The target was an NTF2 fold immunity protein domain-containing protein from Pseudomonas.

Target sequence: MGLLMSSFCLSTVLVVQGQLKLFTMYSGMGKSSMAKYSETNLSDECVMVLKGFMSDMHDWETECYKKSVENFDDDLHGSDVEEVMRSELLNIFNKYVLKGGRNYDRVENLVCGRHPEYDEESDQIEVVGVGEKGVSVVIKKTKGLASLFRLTLSLTDGVFMIASRELQSGGRWQKTYI

Starting minibinder sequence: MLSPEEFVALVESRLAAEGYTNVRVSYYIDDEGEVVAVARDDENIFVALFWQDEPLDDQMEQIRGRLRR

All structures here were modeled, and every verdict on binding is a computed prediction rather than a measurement.

The first design changed the binder's D to E at position 30, in the first strand, and Q to W at position 62, in the second helix. The starting binder had no reliable placement on the target, so its residues had no assignable partners. The calculation disfavored the pair, and the placement stayed uncertain.

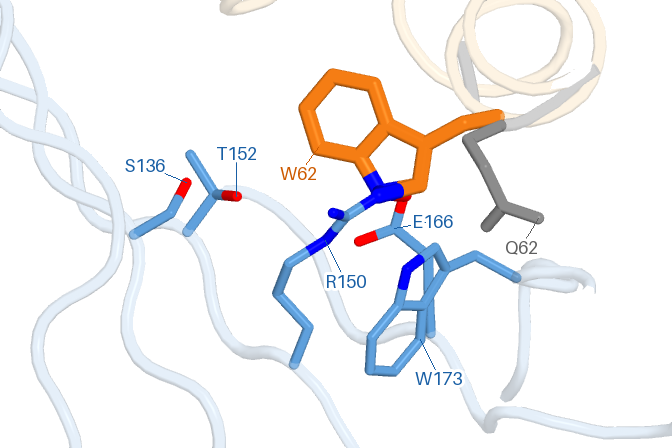
Q to W at position 62 near target R150 and W173, with the old binder overlaid on the new pose (old side chain gray, new orange, target residues blue). Only one of the repeated predictions is pictured each time, with dashes for its possible hydrogen bonds; only those that persist from model to model count as bonds in the text.

Again from the start came E to R at strand position 34 and E to A at loop position 43. The predicted effect was negative. Two acidic groups were gone, but no dependable pose showed whether that mattered.

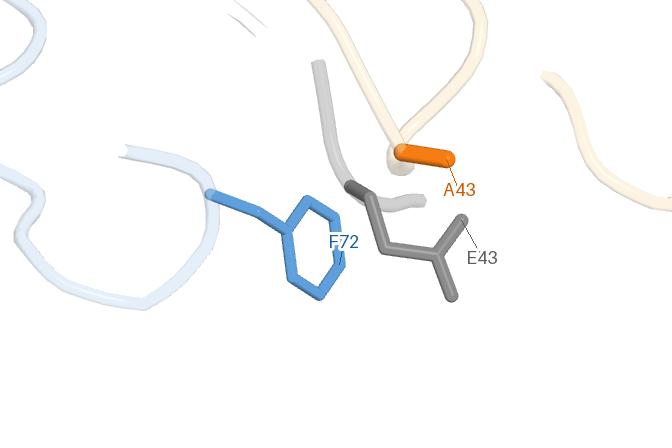
E to A at position 43, with target F72.

N to Y at loop position 44 was combined with R to H at helix position 66. These substitutions were predicted to be harmless, though no gain, and the binder remained unsettled.

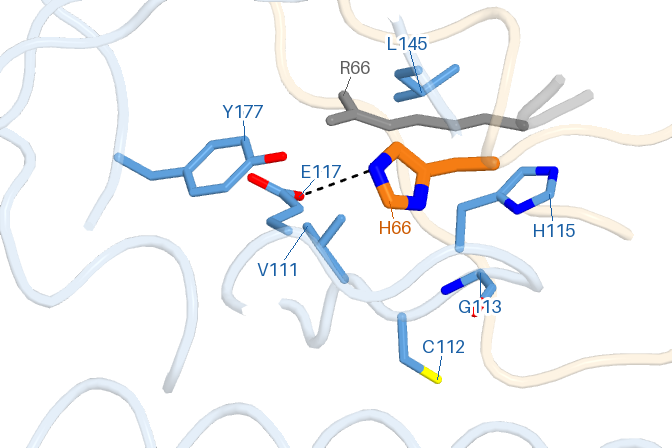
R to H at position 66, with target H115, E117 and Y177.

Two loops were altered next, by E to G at position 43 and W to R at position 51. The calculation disfavored this design, with no trustworthy contacts to explain why.

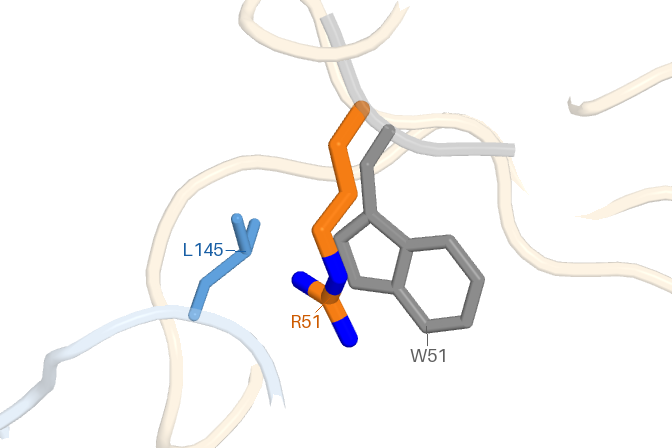
W to R at position 51, with target L145 and the old binder overlaid.

F to Y at position 46, in the third strand, accompanied Q to D at position 62. The predicted effect was neutral. A pose did emerge, with Y46 against target Y65, C112 and G113 and D62 against target L167, but the starting binder remained the current lead.

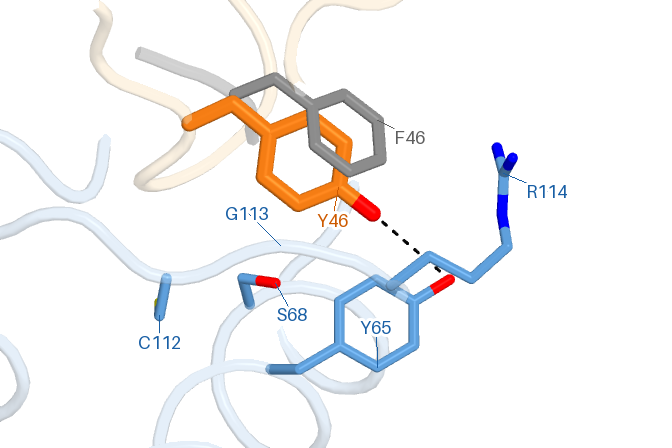
F to Y at position 46, with target Y65, C112 and G113.

Another design paired I to G at loop position 45 with W to R at position 51. It was predicted to be harmful and had no credible pose. Giving up two hydrophobic side chains may have left less surface to bury.

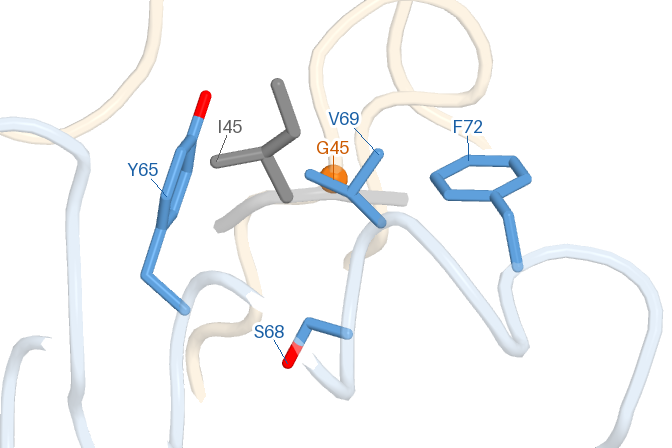
I to G at position 45, with target Y65, S68 and F72 and the old binder overlaid.

Y to E at position 28, in the first strand, and R to E at position 66 made the binder more acidic. The predicted effect was negative, and the unresolved placement left the cause open.

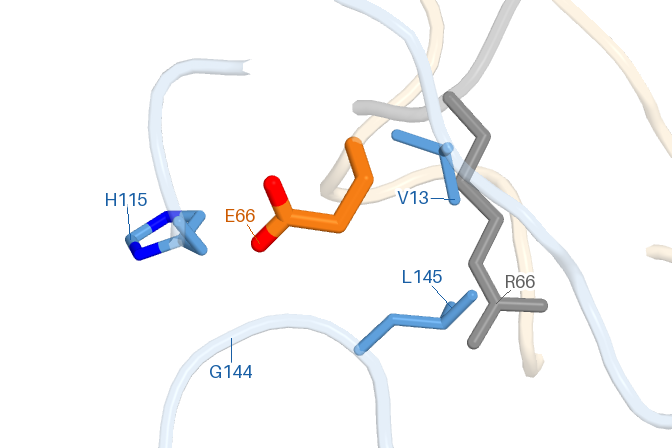
R to E at position 66, with target H115 and L145 and the old binder overlaid.

D to Q at loop position 53 came with R to Y at helix position 64. The calculation was essentially indifferent. Q53 only grazed target R102 and Y64 found no lasting partner, so neither was kept.

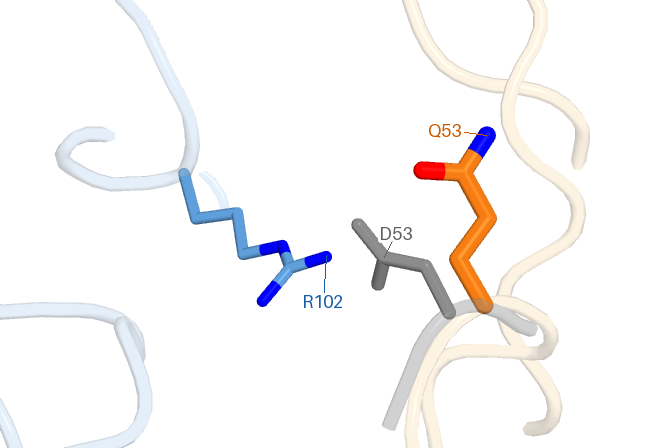
D to Q at position 53, with target R102.

E to P at loop position 54 was tried with R to L at position 66. The pair was predicted to be harmful, and the model again offered no firm contacts to interpret.

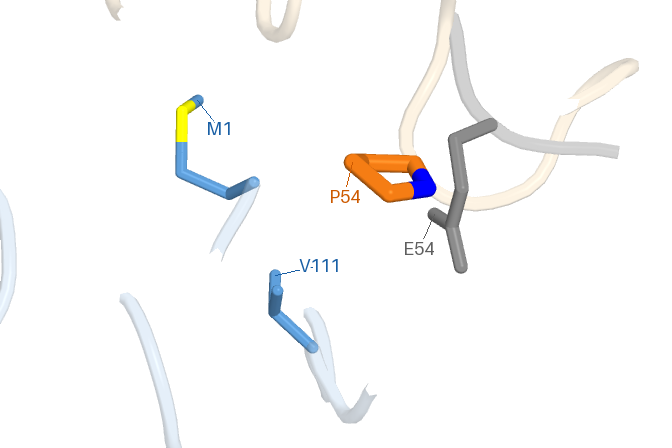
E to P at position 54, with target M1 and V111 and the old binder overlaid.

The next design took the starting binder through D to F at loop position 42 and F to A at position 46. The calculation favored it, and it became the current lead. F42 lay against target F72, while A46 met target N109 and V111. An added aromatic contact, or a smaller side chain letting the strand approach, could have been responsible.

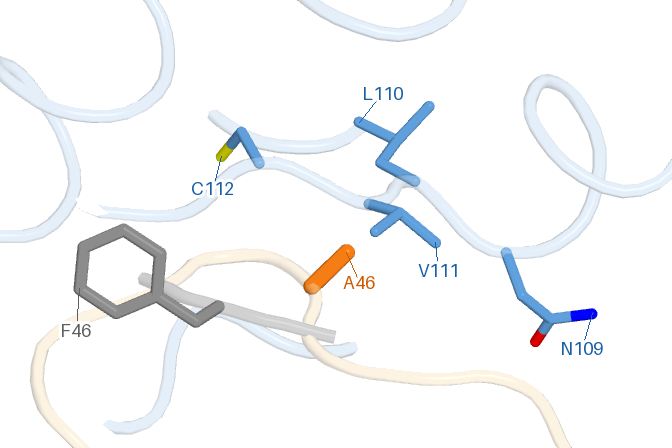
F to A at position 46, with target N109 through C112 and the old binder overlaid.

In this lead, E43 rested on target F72, while R66 formed a salt bridge with target E117, packed against L145 and hydrogen-bonded to Y177. The substitutions were E to Q at position 43 and R to G at position 66. Their predicted effect was positive, and both were carried forward.

Q43 merely brushed target Y65, V69 and F72, and G66 had no steady partner. The binder shifted, however: its Y28 hydrogen-bonded to the backbone of target D105, its I45 reached target Y65 and its L49 reached target R106, while the F42 contact and some others lapsed. Removing the long arginine may have permitted better seating, although neither substitution was tested alone.

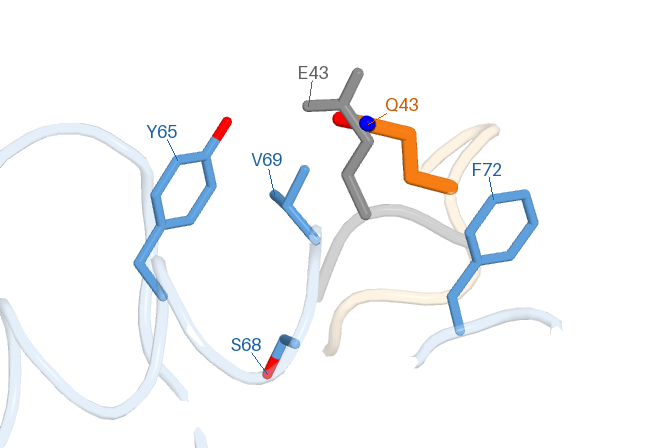
E to Q at position 43, with target Y65, V69 and F72.

E to R at position 34 and W to R at position 51 were then applied to the current lead. E34 had formed a salt bridge with target R102. W51 had packed against target R102, T176 and Y177 and hydrogen-bonded to D105. The calculation strongly disfavored the design, and the pose was no longer reliable. Two new positive charges near that arginine probably repelled it, compounding the loss of the indole's packing.

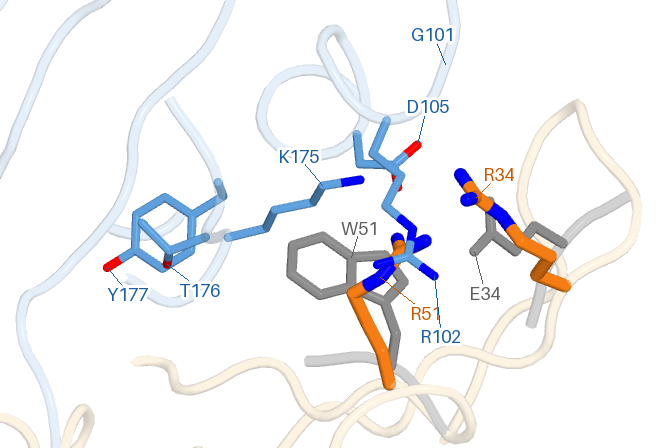
E to R at position 34 and W to R at position 51, overlaid on the earlier pose near target R102, D105 and Y177.

Q to I at position 43 altered a lightly engaged residue, while R to T at loop position 69 removed a salt bridge to target E117 and a hydrogen bond to Y177. Together they were predicted to be harmful. I43 packed against target V69 and F72, and T69 against H115, but the binder's D53 lost its salt bridge to target R102. The new contacts apparently did not repay the lost charge pairs.

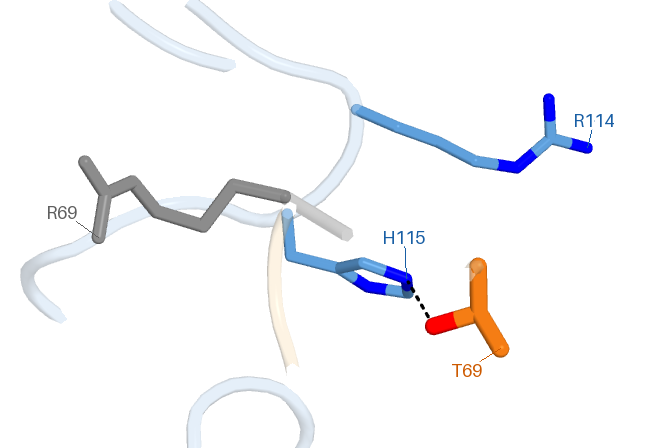
R to T at position 69, with target R114 and H115 and the old binder overlaid.

E to F at position 34 was joined by R to F at loop position 68. The old residues had touched target R102 and L145, respectively. The predicted effect was strongly negative, with no dependable pose remaining. Like arginine, phenylalanine could not supply a negative charge to R102, which suggested a role for E34, though its partner substitution may have contributed.

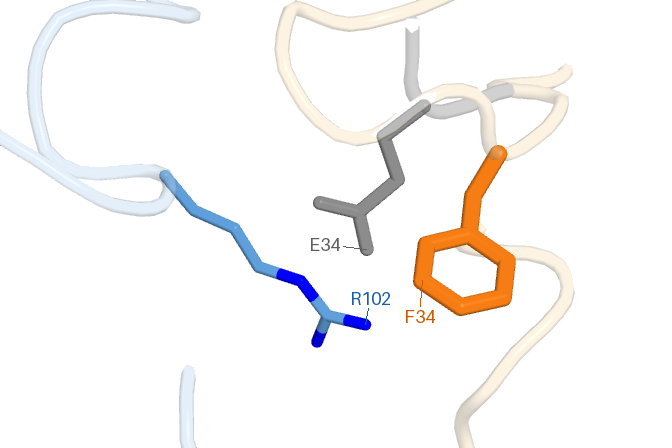
E to F at position 34, overlaid on the earlier pose beside target R102.

Both terminal arginines were then replaced, R to H at position 68 and R to F at position 69, affecting contacts with target L145, E117 and Y177. The calculation disfavored this design. H68 lay against target R114, F69 found no stable contact, and the binder shifted, losing the hydrogen bond from its Y28. Neither replacement tried at position 69 could form a salt bridge with target E117, a plausible shared weakness.

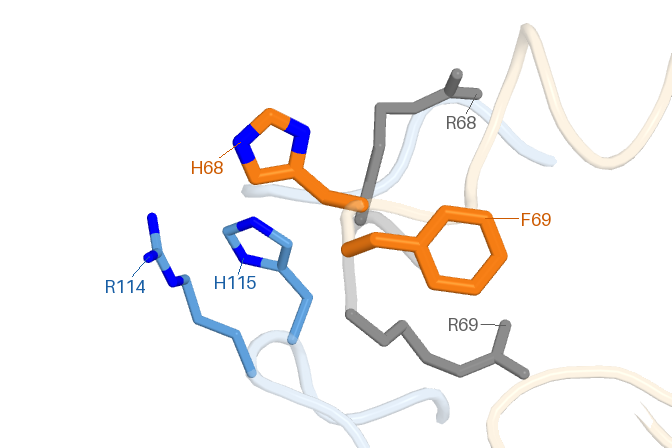
R to H at position 68 and R to F at position 69, with target R114 and H115 and the old binder overlaid.

A to V at strand position 48 enlarged a residue that skimmed target V111 and Y177, and D to Y at position 53 replaced a salt-bridge partner of target R102. The design was predicted to be very harmful, and its placement became uncertain. Crowding or lost charge could explain this. Since glutamine at position 53 had been tolerated in the starting background, charge may not have been the whole story.

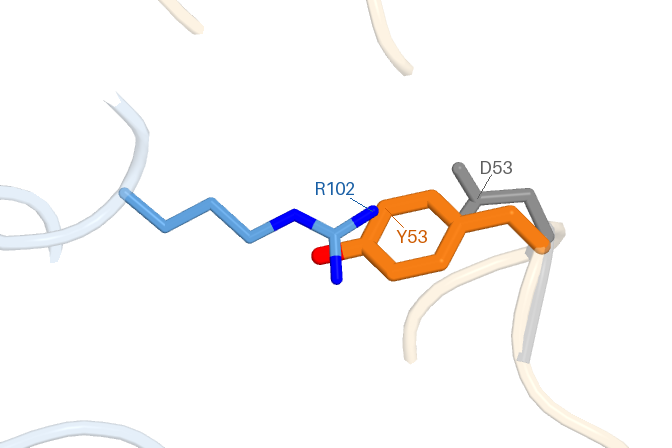
D to Y at position 53, overlaid on the earlier pose beside target R102.

N to V at position 44 changed a residue with no steady partner, and E to H at position 54 changed another that formed a salt bridge with target R102. The calculation strongly favored the pair, and both were kept.

V44 packed against Y65, S68 and V69 on a target helix. H54 hydrogen-bonded to target R102 and the backbone of K175, and lay against Q174. As the binder shifted, its I45 gained contacts with target C64 and S68, and its D30 no longer sat close to the like-charged target D105. Valine probably suited the largely nonpolar helix face, while histidine kept a link to R102 and extended it to a neighboring strand. Their separate contributions were unknown.

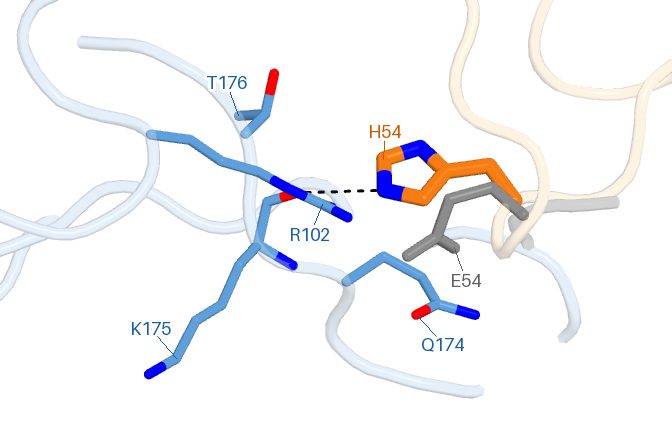
E to H at position 54, with target R102, Q174 and K175 and the old binder overlaid.

This design was the best overall, with a confidently modeled interface and far better predicted binding than the start.

Final sequence: MLSPEEFVALVESRLAAEGYTNVRVSYYIDDEGEVVAVARDFQVIAVALFWQDHPLDDQMEQIRGGLRR

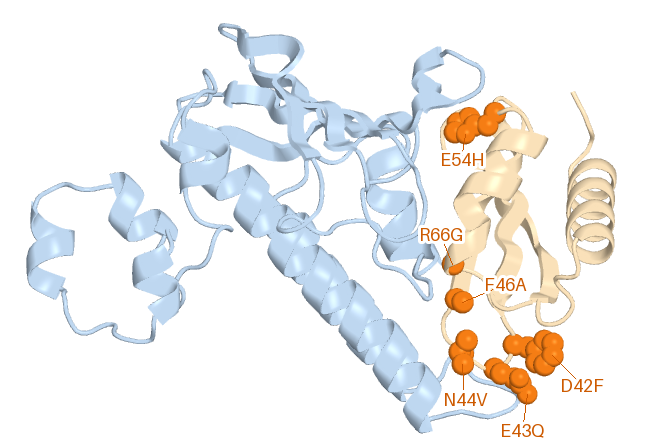
The final complex, with the target pale blue, the binder pale orange and side chains that differ from the start as orange spheres.

The predictions favored a binder that covered the target's nonpolar surfaces and complemented its R102. Aliphatic side chains at binder positions 44 and 45 covered the helix around target Y65 and S68, with I45 also reaching L76 and L110. Binder V47 and L49 lay along target N109 to V111, and V47 paired backbone to backbone with C112. Small residues accompanied gains at binder positions 46 and 66, where G66 ended with a backbone hydrogen bond to target R114.

Around target R102, the favored arrangement had acids at binder positions 34 and 53, tryptophan at 51 and a hydrogen-bonding histidine at 54. Binder Y28 added hydrogen bonds to target D105 and N109, R40 to target N109, and D58 to target S169.

The predictions argued against arginine at binder positions 34 and 51, aromatic replacements for the acids at 34 and 53, and giving up arginine at 69. Because all substitutions were made in pairs, these preferences for individual positions remained inferences.